Target, a transthyretin-like protein from Thalassophryne amazonica: MVRTRNVFILQDAHGDPDTHCPLTVKILDAVKGTPAASVALKVSRKGADGEWTQITKGVTDTTGEVHNLVTEEAFTTGVYRVWFDTKTYWKNAGSTPFYEGADVVFEAHAEGHRHYTIALLISPFSYTTTTLFYETQH

Starting nanobody, numbered sequentially rather than by an antibody scheme: EVQLVESGGGLVQAGGSLRLSCVASGITISNHILAWYRQPPGNERDWVATIQRDLIFYADSVKGRFTVSRDNAKNTLYLQMNSLEPEDTATYYCWDFLLDIWGQGTLVTVSS

Modelled complex:
Amino acid sequence: MVRTRNVFILQDAHGDPDTHCPLTVKILDAVKGTPAASVALKVSRKGADGEWTQITKGVTDTTGEVHNLVTEEAFTTGVYRVWFDTKTYWKNAGSTPFYEGADVVFEAHAEGHRHYTIALLISPFSYTTTTLFYETQH
Amino acid sequence: EVQLVESGGGLVQAGGSLRLSCVASGITISNHILAWYRQPPGNERDWVATIQRDLIFYADSVKGRFTVSRDNAKNTLYLQMNSLEPEDTATYYCWDFLLDIWGQGTLVTVSS
Repeated sequence: MVRTRNVFILQDAHGDPDTHCPLTVKILDAVKGTPAASVALKVSRKGADGEWTQITKGVTDTTGEVHNLVTEEAFTTGVYRVWFDTKTYWKNAGSTPFYEGADVVFEAHAEGHRHYTIALLISPFSYTTTTLFYETQH
Repeated sequence: EVQLVESGGGLVQAGGSLRLSCVASGITISNHILAWYRQPPGNERDWVATIQRDLIFYADSVKGRFTVSRDNAKNTLYLQMNSLEPEDTATYYCWDFLLDIWGQGTLVTVSS
């Protein structure tokens, strides 16, 4: 399991991400240099018993994104796991993948309804992640 | 306002070299996924290279001839192009994957 967090100083108000999408993903195929379409993913939240409960799922579109992945109401404070089925992606591309999938595990803060973009750069034998986040006033 | 501004394009003879720069403002690029693309005249935009931190990936057509680097202090991404061929003639663009922002491009012309 790979856990990565980065903090950025965001651009001015004109570059502010969409406030209707508190959690977004973007996946880039490092071999082709293009967004990775048709990557299945699951978002889970850690329950009081320490077990993961799936709260939503999605499949990336041709831009490598899943729009409307989770609502603000559903994205409460807690520990989340986003699992990406990169194995199926690489097998369909004709490559032999090393990993069974990619995991990004993080703690979300509900105060101020933070917005998170998880970017994933994937190859058959590596994946790296960077997260852009900020607070948005409603 | 976030901007990416490319520079360093020009006319060069086959076999020559050029270094392109992409200066970012309004963001700190050190942890972003950044890429170089190029658009040959009358053709679609082609991927050249991608960088995230210390991981760099190249298109097969430029591997061994082009080198990407980053100067975090200057908030600048570079593309060193060596052994240039006429087929490398294109407008070269810098792209920030996280923000989906493109620069205006810089024209490279390689004459035979």

All structures and binding outcomes here are computed predictions, not measurements.

## Candidate 1: F97I

F97I, in CDR3, is predicted to bind far worse than the starting design, which remains the baseline. Phe97 lies against the target's strand residues Lys26, Ile27 and Leu28 and makes a backbone hydrogen bond to Lys26. With isoleucine, no reliable complex is predicted. The smaller, branched side chain probably cannot cover the surface that the flat ring does.

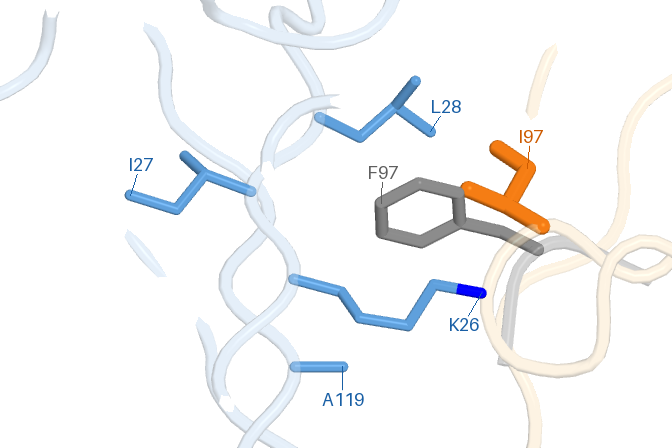
F97I beside target Lys26, Ile27 and Leu28, with the old side chain gray, the new one orange and target residues blue. Here and below, any dashes link polar atoms that lie close in one sampled model; the text goes by what most predictions agree on, which may be fewer bonds.

## Candidate 2: L99I

With L99I in CDR3, predicted affinity increases, and the edit enters the baseline. Either side chain only grazes the target's Lys26 and Leu132. The binder shifts, and its neighboring Leu98 loses a backbone hydrogen bond to target Lys26 and contact with Ala119. These contacts do not explain the gain.

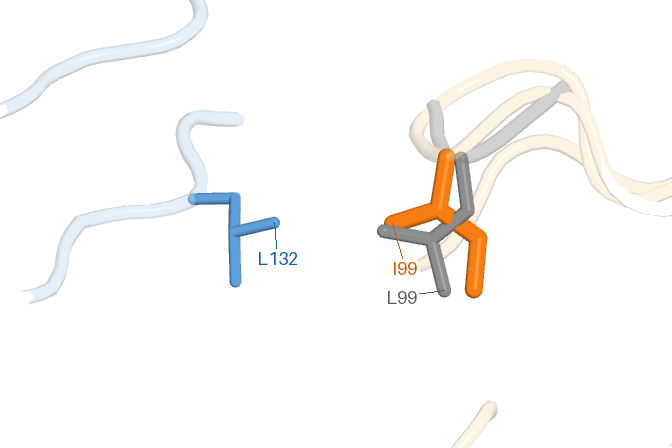
L99I near target Leu132, with the old binder laid onto the new pose.

## Candidate 3: L98F

The CDR3 edit L98F ranks far worse and is dropped. In the baseline, Leu98 rests on the target's strand residues Thr130 and Leu132, whereas the phenylalanine variant cannot be placed with confidence. Both side chains are hydrophobic, so the likely problem is the ring's size or shape.

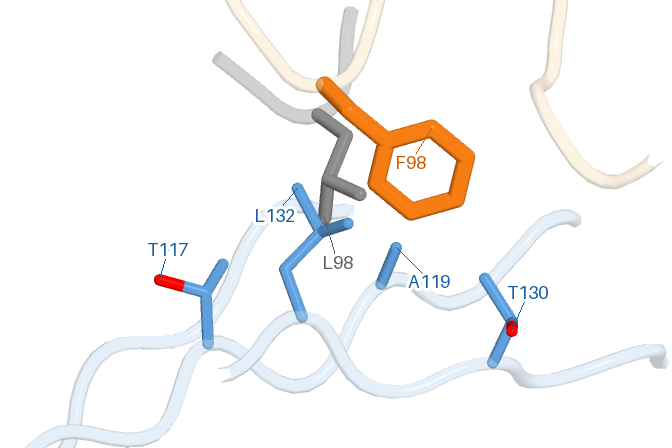
L98F with target Thr117, Ala119, Thr130 and Leu132.

## Candidate 4: I33S and F57Q

Combining I33S in CDR1 with F57Q in CDR2 gives a much poorer predicted binder, and neither is kept. Binder Ile33 contacts target Ala119, while binder Phe57 covers target Ala30, Leu121 and Ser123. The polar replacements leave the binding mode uncertain. Lost hydrophobic packing is a plausible cause, but either edit could be responsible.

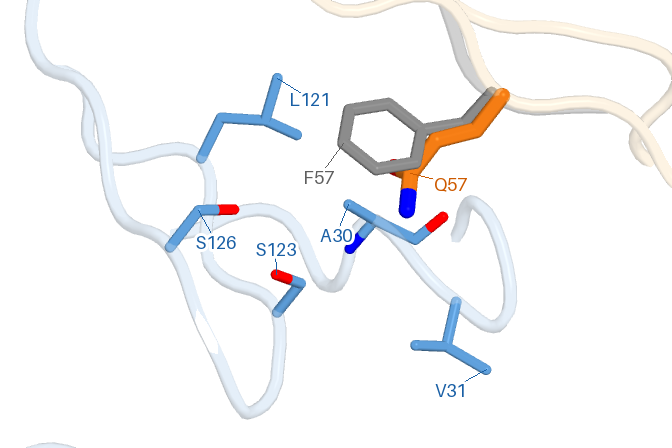
F57Q laid onto the earlier pose, near target Ala30, Leu121 and Ser123.

## Candidate 5: L55N and L98I

L55N in CDR2 and L98I in CDR3 together are predicted to strengthen binding, and both carry forward. Ile98 retains leucine's contacts with target Thr130 and Leu132, and recovers the Ala119 contact and the backbone hydrogen bond to Lys26. Asn55 only brushes target Thr128, where leucine sits closer. Elsewhere, binder Ile27 now meets target Phe8, and binder Phe97 reaches target Pro35. Isoleucine favors an extended backbone, which may suit bonding to the target strand, though its contribution is not isolated.

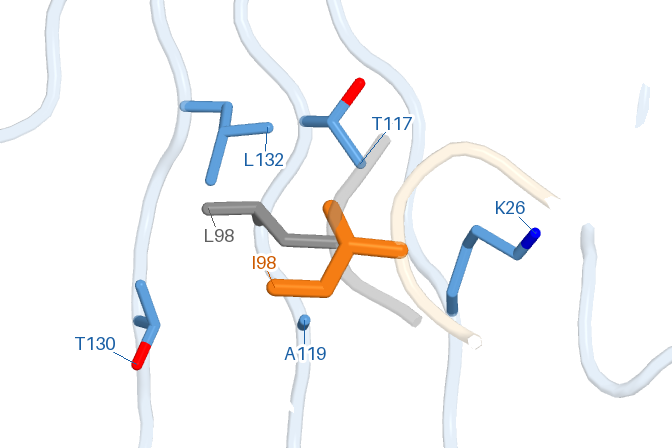
L98I among target Lys26, Ala119, Thr130 and Leu132.

## Candidate 6: N55V and F97Y

Predicted affinity decreases sharply with N55V in CDR2 and F97Y in CDR3, so the baseline stands. Asn55 has only a glancing contact with target Thr128, while Phe97 spans the target's Lys26, Ile27, Leu28 and Pro35. No dependable arrangement emerges for the variant. Tyrosine's added hydroxyl may be hard to accommodate in that patch, but the valine could also contribute.

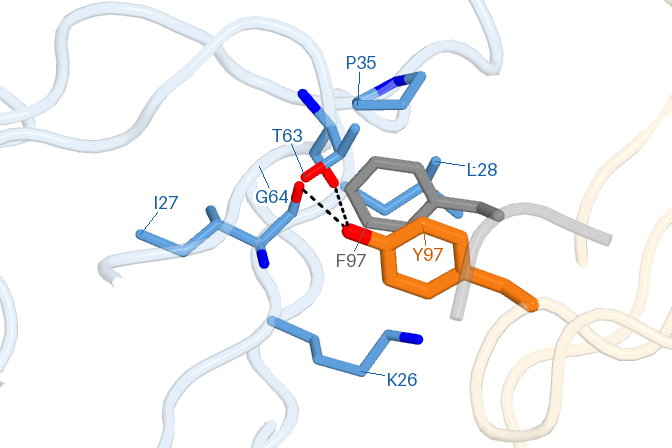
F97Y with target Lys26, Ile27, Leu28 and Pro35.

## Candidate 7: F97Y and I98M

The adjacent CDR3 edits F97Y and I98M rank far worse and are discarded. In the baseline, both positions make backbone hydrogen bonds to target Lys26, and Ile98 fits against target Ala119, Thr130 and Leu132. The variant has no well-defined placement. A more polar ring beside a longer, flexible side chain may unsettle this stretch of the loop.

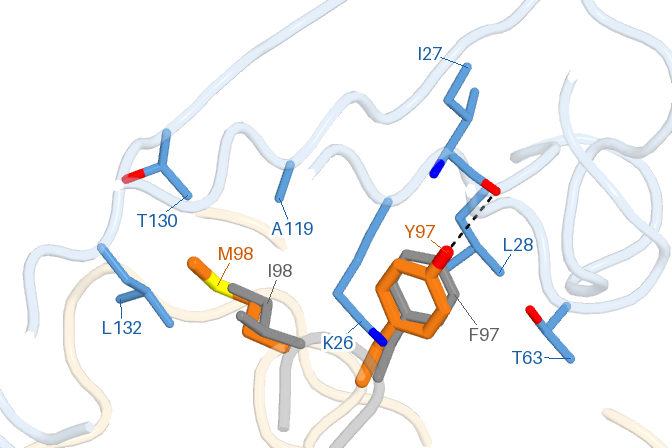
F97Y and I98M near target Lys26, Leu28, Ala119 and Leu132.

## Candidate 8: I33F and I98L

I33F in CDR1 with I98L in CDR3 is predicted to weaken binding greatly, leaving the baseline unchanged. Ile33 lightly touches target Leu28, Ala119 and Leu121, and Ile98 supplies packing and a backbone bond to target Lys26. The new complex is too uncertain to assign contacts. Because earlier baselines tolerate Leu98, crowding by Phe33 is the likelier explanation, although it is not tested alone.

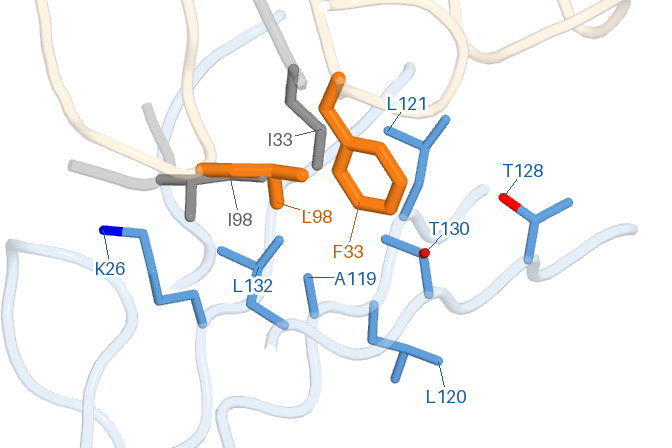
I33F and I98L with target Lys26, Ala119, Leu121 and Thr130.

## Candidate 9: N55L and F57A

N55L and F57A, both in CDR2, make a far poorer predicted binder and are not adopted. Position 55, near target Thr128, returns to its starting residue, while alanine removes the ring that covers target Ala30 and Leu121. The variant finds no convincing position on the target. As in candidate 4, losing that ring is a plausible but unproven cause.

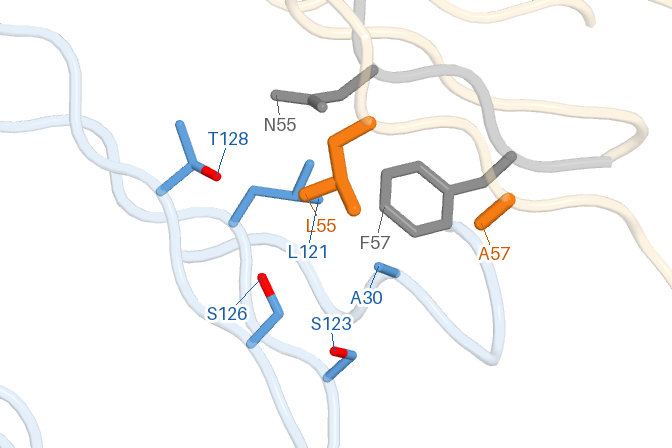
F57A and N55L near target Ala30, Leu121, Ser123 and Thr128.

## Candidate 10: Q52H and F57H

With Q52H and F57H in CDR2, the design is predicted to bind better and becomes the baseline. His52 preserves glutamine's hydrogen bonds to target Thr128 and Thr130 and adds packing against Thr128 and Thr129. His57 stays on target Ala30, gives up Leu121 and hydrogen-bonds to Ser123. As the pose adjusts, binder Ile33 settles onto target Ala119 and Leu121, and binder Ile27 leaves target Phe8. Histidine offers a flat ring with polar nitrogens, which probably suits these hydroxyl-rich strands.

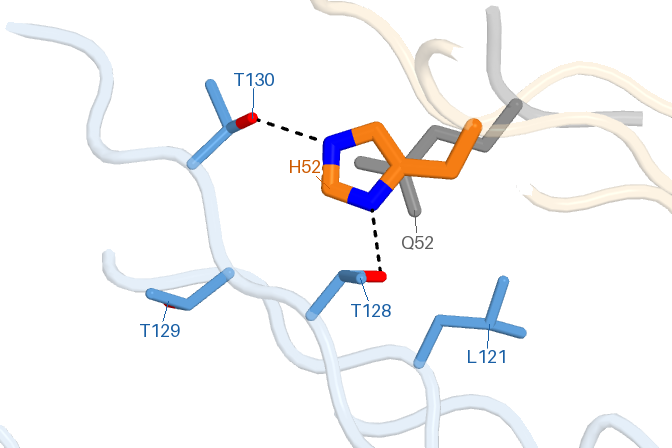
Q52H beside target Leu121, Thr128, Thr129 and Thr130.

## Candidate 11: N31Q and D100K

N31Q in CDR1 plus D100K in CDR3 ranks much worse, and the baseline holds. Position 31 keeps its backbone hydrogen bond to target Thr130. Asp100 sits at the edge of contact with target Lys26, and Lys100 brings a like charge close to that residue while forming a salt bridge with target Glu65. The binder moves, taking its Ile33 off target Ala119 and Leu121 and breaking the bond from its His52 to target Thr130. Repulsion and these losses may outweigh the salt bridge.

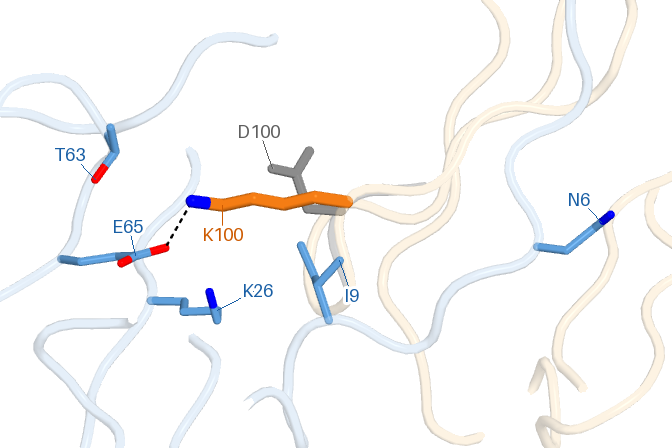
D100K with target Lys26, Thr63 and Glu65.

## Candidate 12: F97Y and I98M

Applied to the current baseline, F97Y and I98M again decrease predicted affinity steeply and are left out. This time the complex can be interpreted. Tyr97 hydrogen-bonds to the backbone of target Ile27 but loses Pro35, and Met98 contacts target Ala119, Thr130 and Leu132. Neither retains its backbone bond to target Lys26. The shifted binder also loses Ile33 packing on target Leu121, Trp95 packing on target Leu28 and the His52 bond to target Thr130. The new hydrogen bond appears to be poor compensation.

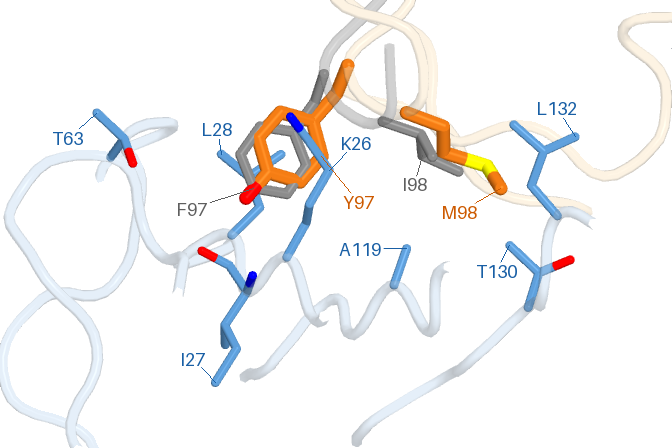
F97Y and I98M beside target Lys26, Ile27, Ala119 and Thr130.

## Candidate 13: H32E and H57M

H32E in CDR1 and H57M in CDR2 are predicted to weaken binding severely, so both histidines stay. His32 leans on target Leu132, and His57 touches target Ala30 while bonding to Ser123. The variant yields no trustworthy complex. Glutamate would put a charge beside a hydrophobic residue, and methionine lacks histidine's ring and polar nitrogens, so either could be at fault.

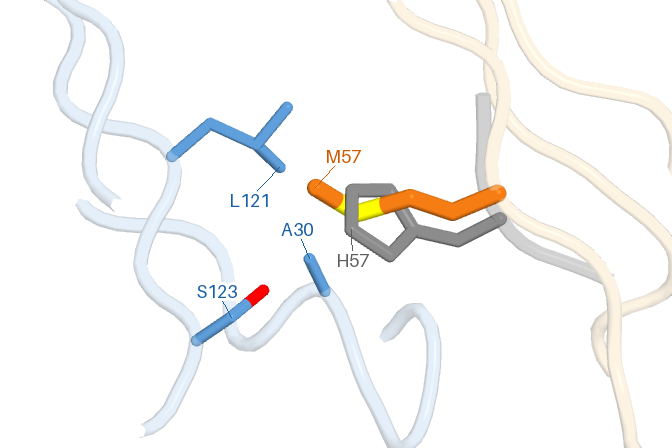
H57M near target Ala30, Leu121 and Ser123.

## Candidate 14: H57F and I99V

H57F in CDR2 with I99V in CDR3 ranks about the same, and the baseline is retained. Phe57 exchanges the hydrogen bond to target Ser123 for packing against Leu121 and Ser123, while keeping Ala30. In the altered pose, binder position 99 moves from the target's helical Leu10 to its Phe8. These exchanges seem roughly to balance.

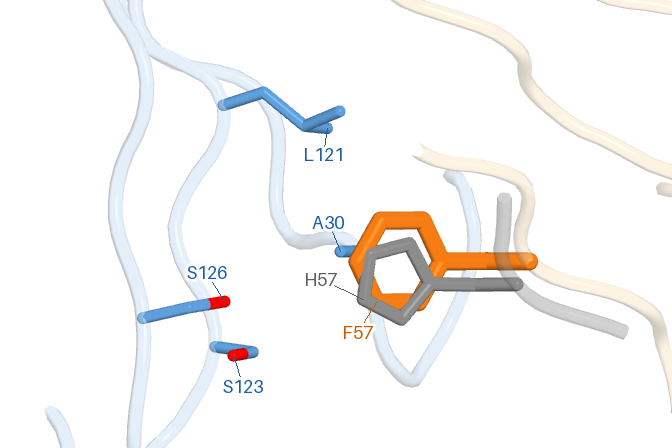
H57F with target Ala30, Leu121, Ser123 and Ser126.

## Candidate 15: D100S

D100S in CDR3 is predicted to bind far worse and is not kept. Serine forms a hydrogen bond to target Lys26, which aspartate hardly reaches. However, the binder repositions: its His32 leaves target Leu132, its Ile33 leaves target Leu121, and its His52 loses the bond to target Thr130. Together with candidate 11, this suggests that a negative charge near target Lys26 helps orient the binder.

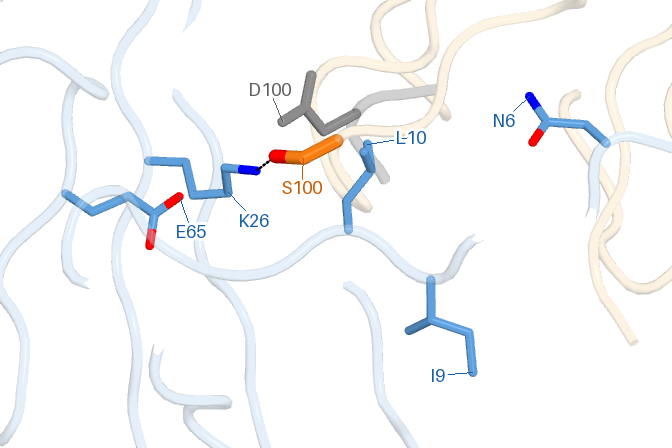
D100S near target Leu10, Lys26 and Glu65.

## Candidate 16: I99V

I99V alone leaves predicted affinity essentially unchanged, and Ile99 stays. The shorter valine gives up target Leu10 and only skims Leu132, so the Leu10 contact appears dispensable here. By comparison with candidate 14, phenylalanine and histidine seem similarly suited to binder position 57, hinting that candidate 10 owes more to Q52H.

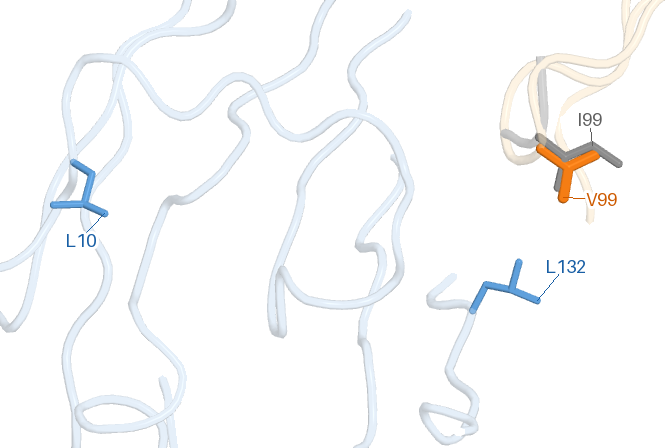
I99V with target Leu10 and Leu132.

## The resulting design

Candidate 10 is the best design overall, carrying Q52H, L55N, F57H, L98I and L99I. It ranks far better than the start, and its interface is predicted with confidence.

Sequence: EVQLVESGGGLVQAGGSLRLSCVASGITISNHILAWYRQPPGNERDWVATIHRDNIHYADSVKGRFTVSRDNAKNTLYLQMNSLEPEDTATYYCWDFIIDIWGQGTLVTVSS

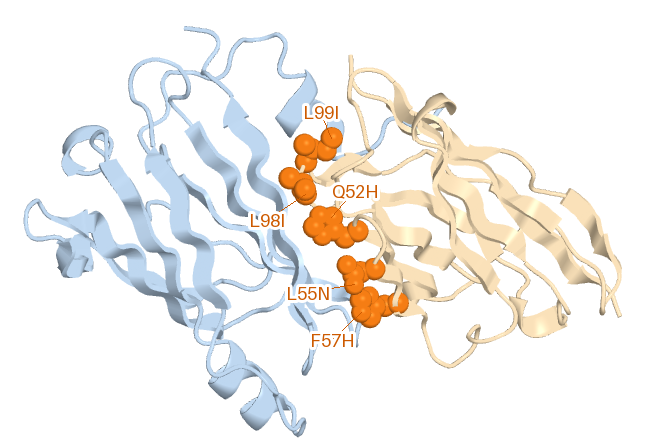
The whole final complex, with the target pale blue, the binder pale orange and side chains that differ from the start as orange spheres.

## What this target wants from a binder

The predictions favor a CDR3 that hydrogen-bonds through its backbone to target Lys26. Phenylalanine suits binder position 97, over target Leu28 and Pro35, and isoleucine suits 98, against target Ala119 and Leu132. Binder position 99 accepts isoleucine or valine, while 100 does best with aspartate.

In CDR2, they favor histidine at 52, facing target Thr128 and Thr130, and a histidine or phenylalanine ring at 57, over target Ala30. The best design also keeps CDR1 packing through His32 and Ile33. Its framework Tyr37 and Trp47, never edited, contact the target loop around Gly33.

Edits to avoid on these predictions are isoleucine at 97, phenylalanine at 98 and loss of the charge at 100. Tyrosine at 97, methionine at 98, ringless residues at 57 and replacements at 32 or 33 also fare poorly, though only paired edits test them. A new hydrogen bond or salt bridge is not favored when it comes at the expense of packing and bonding across the other loops.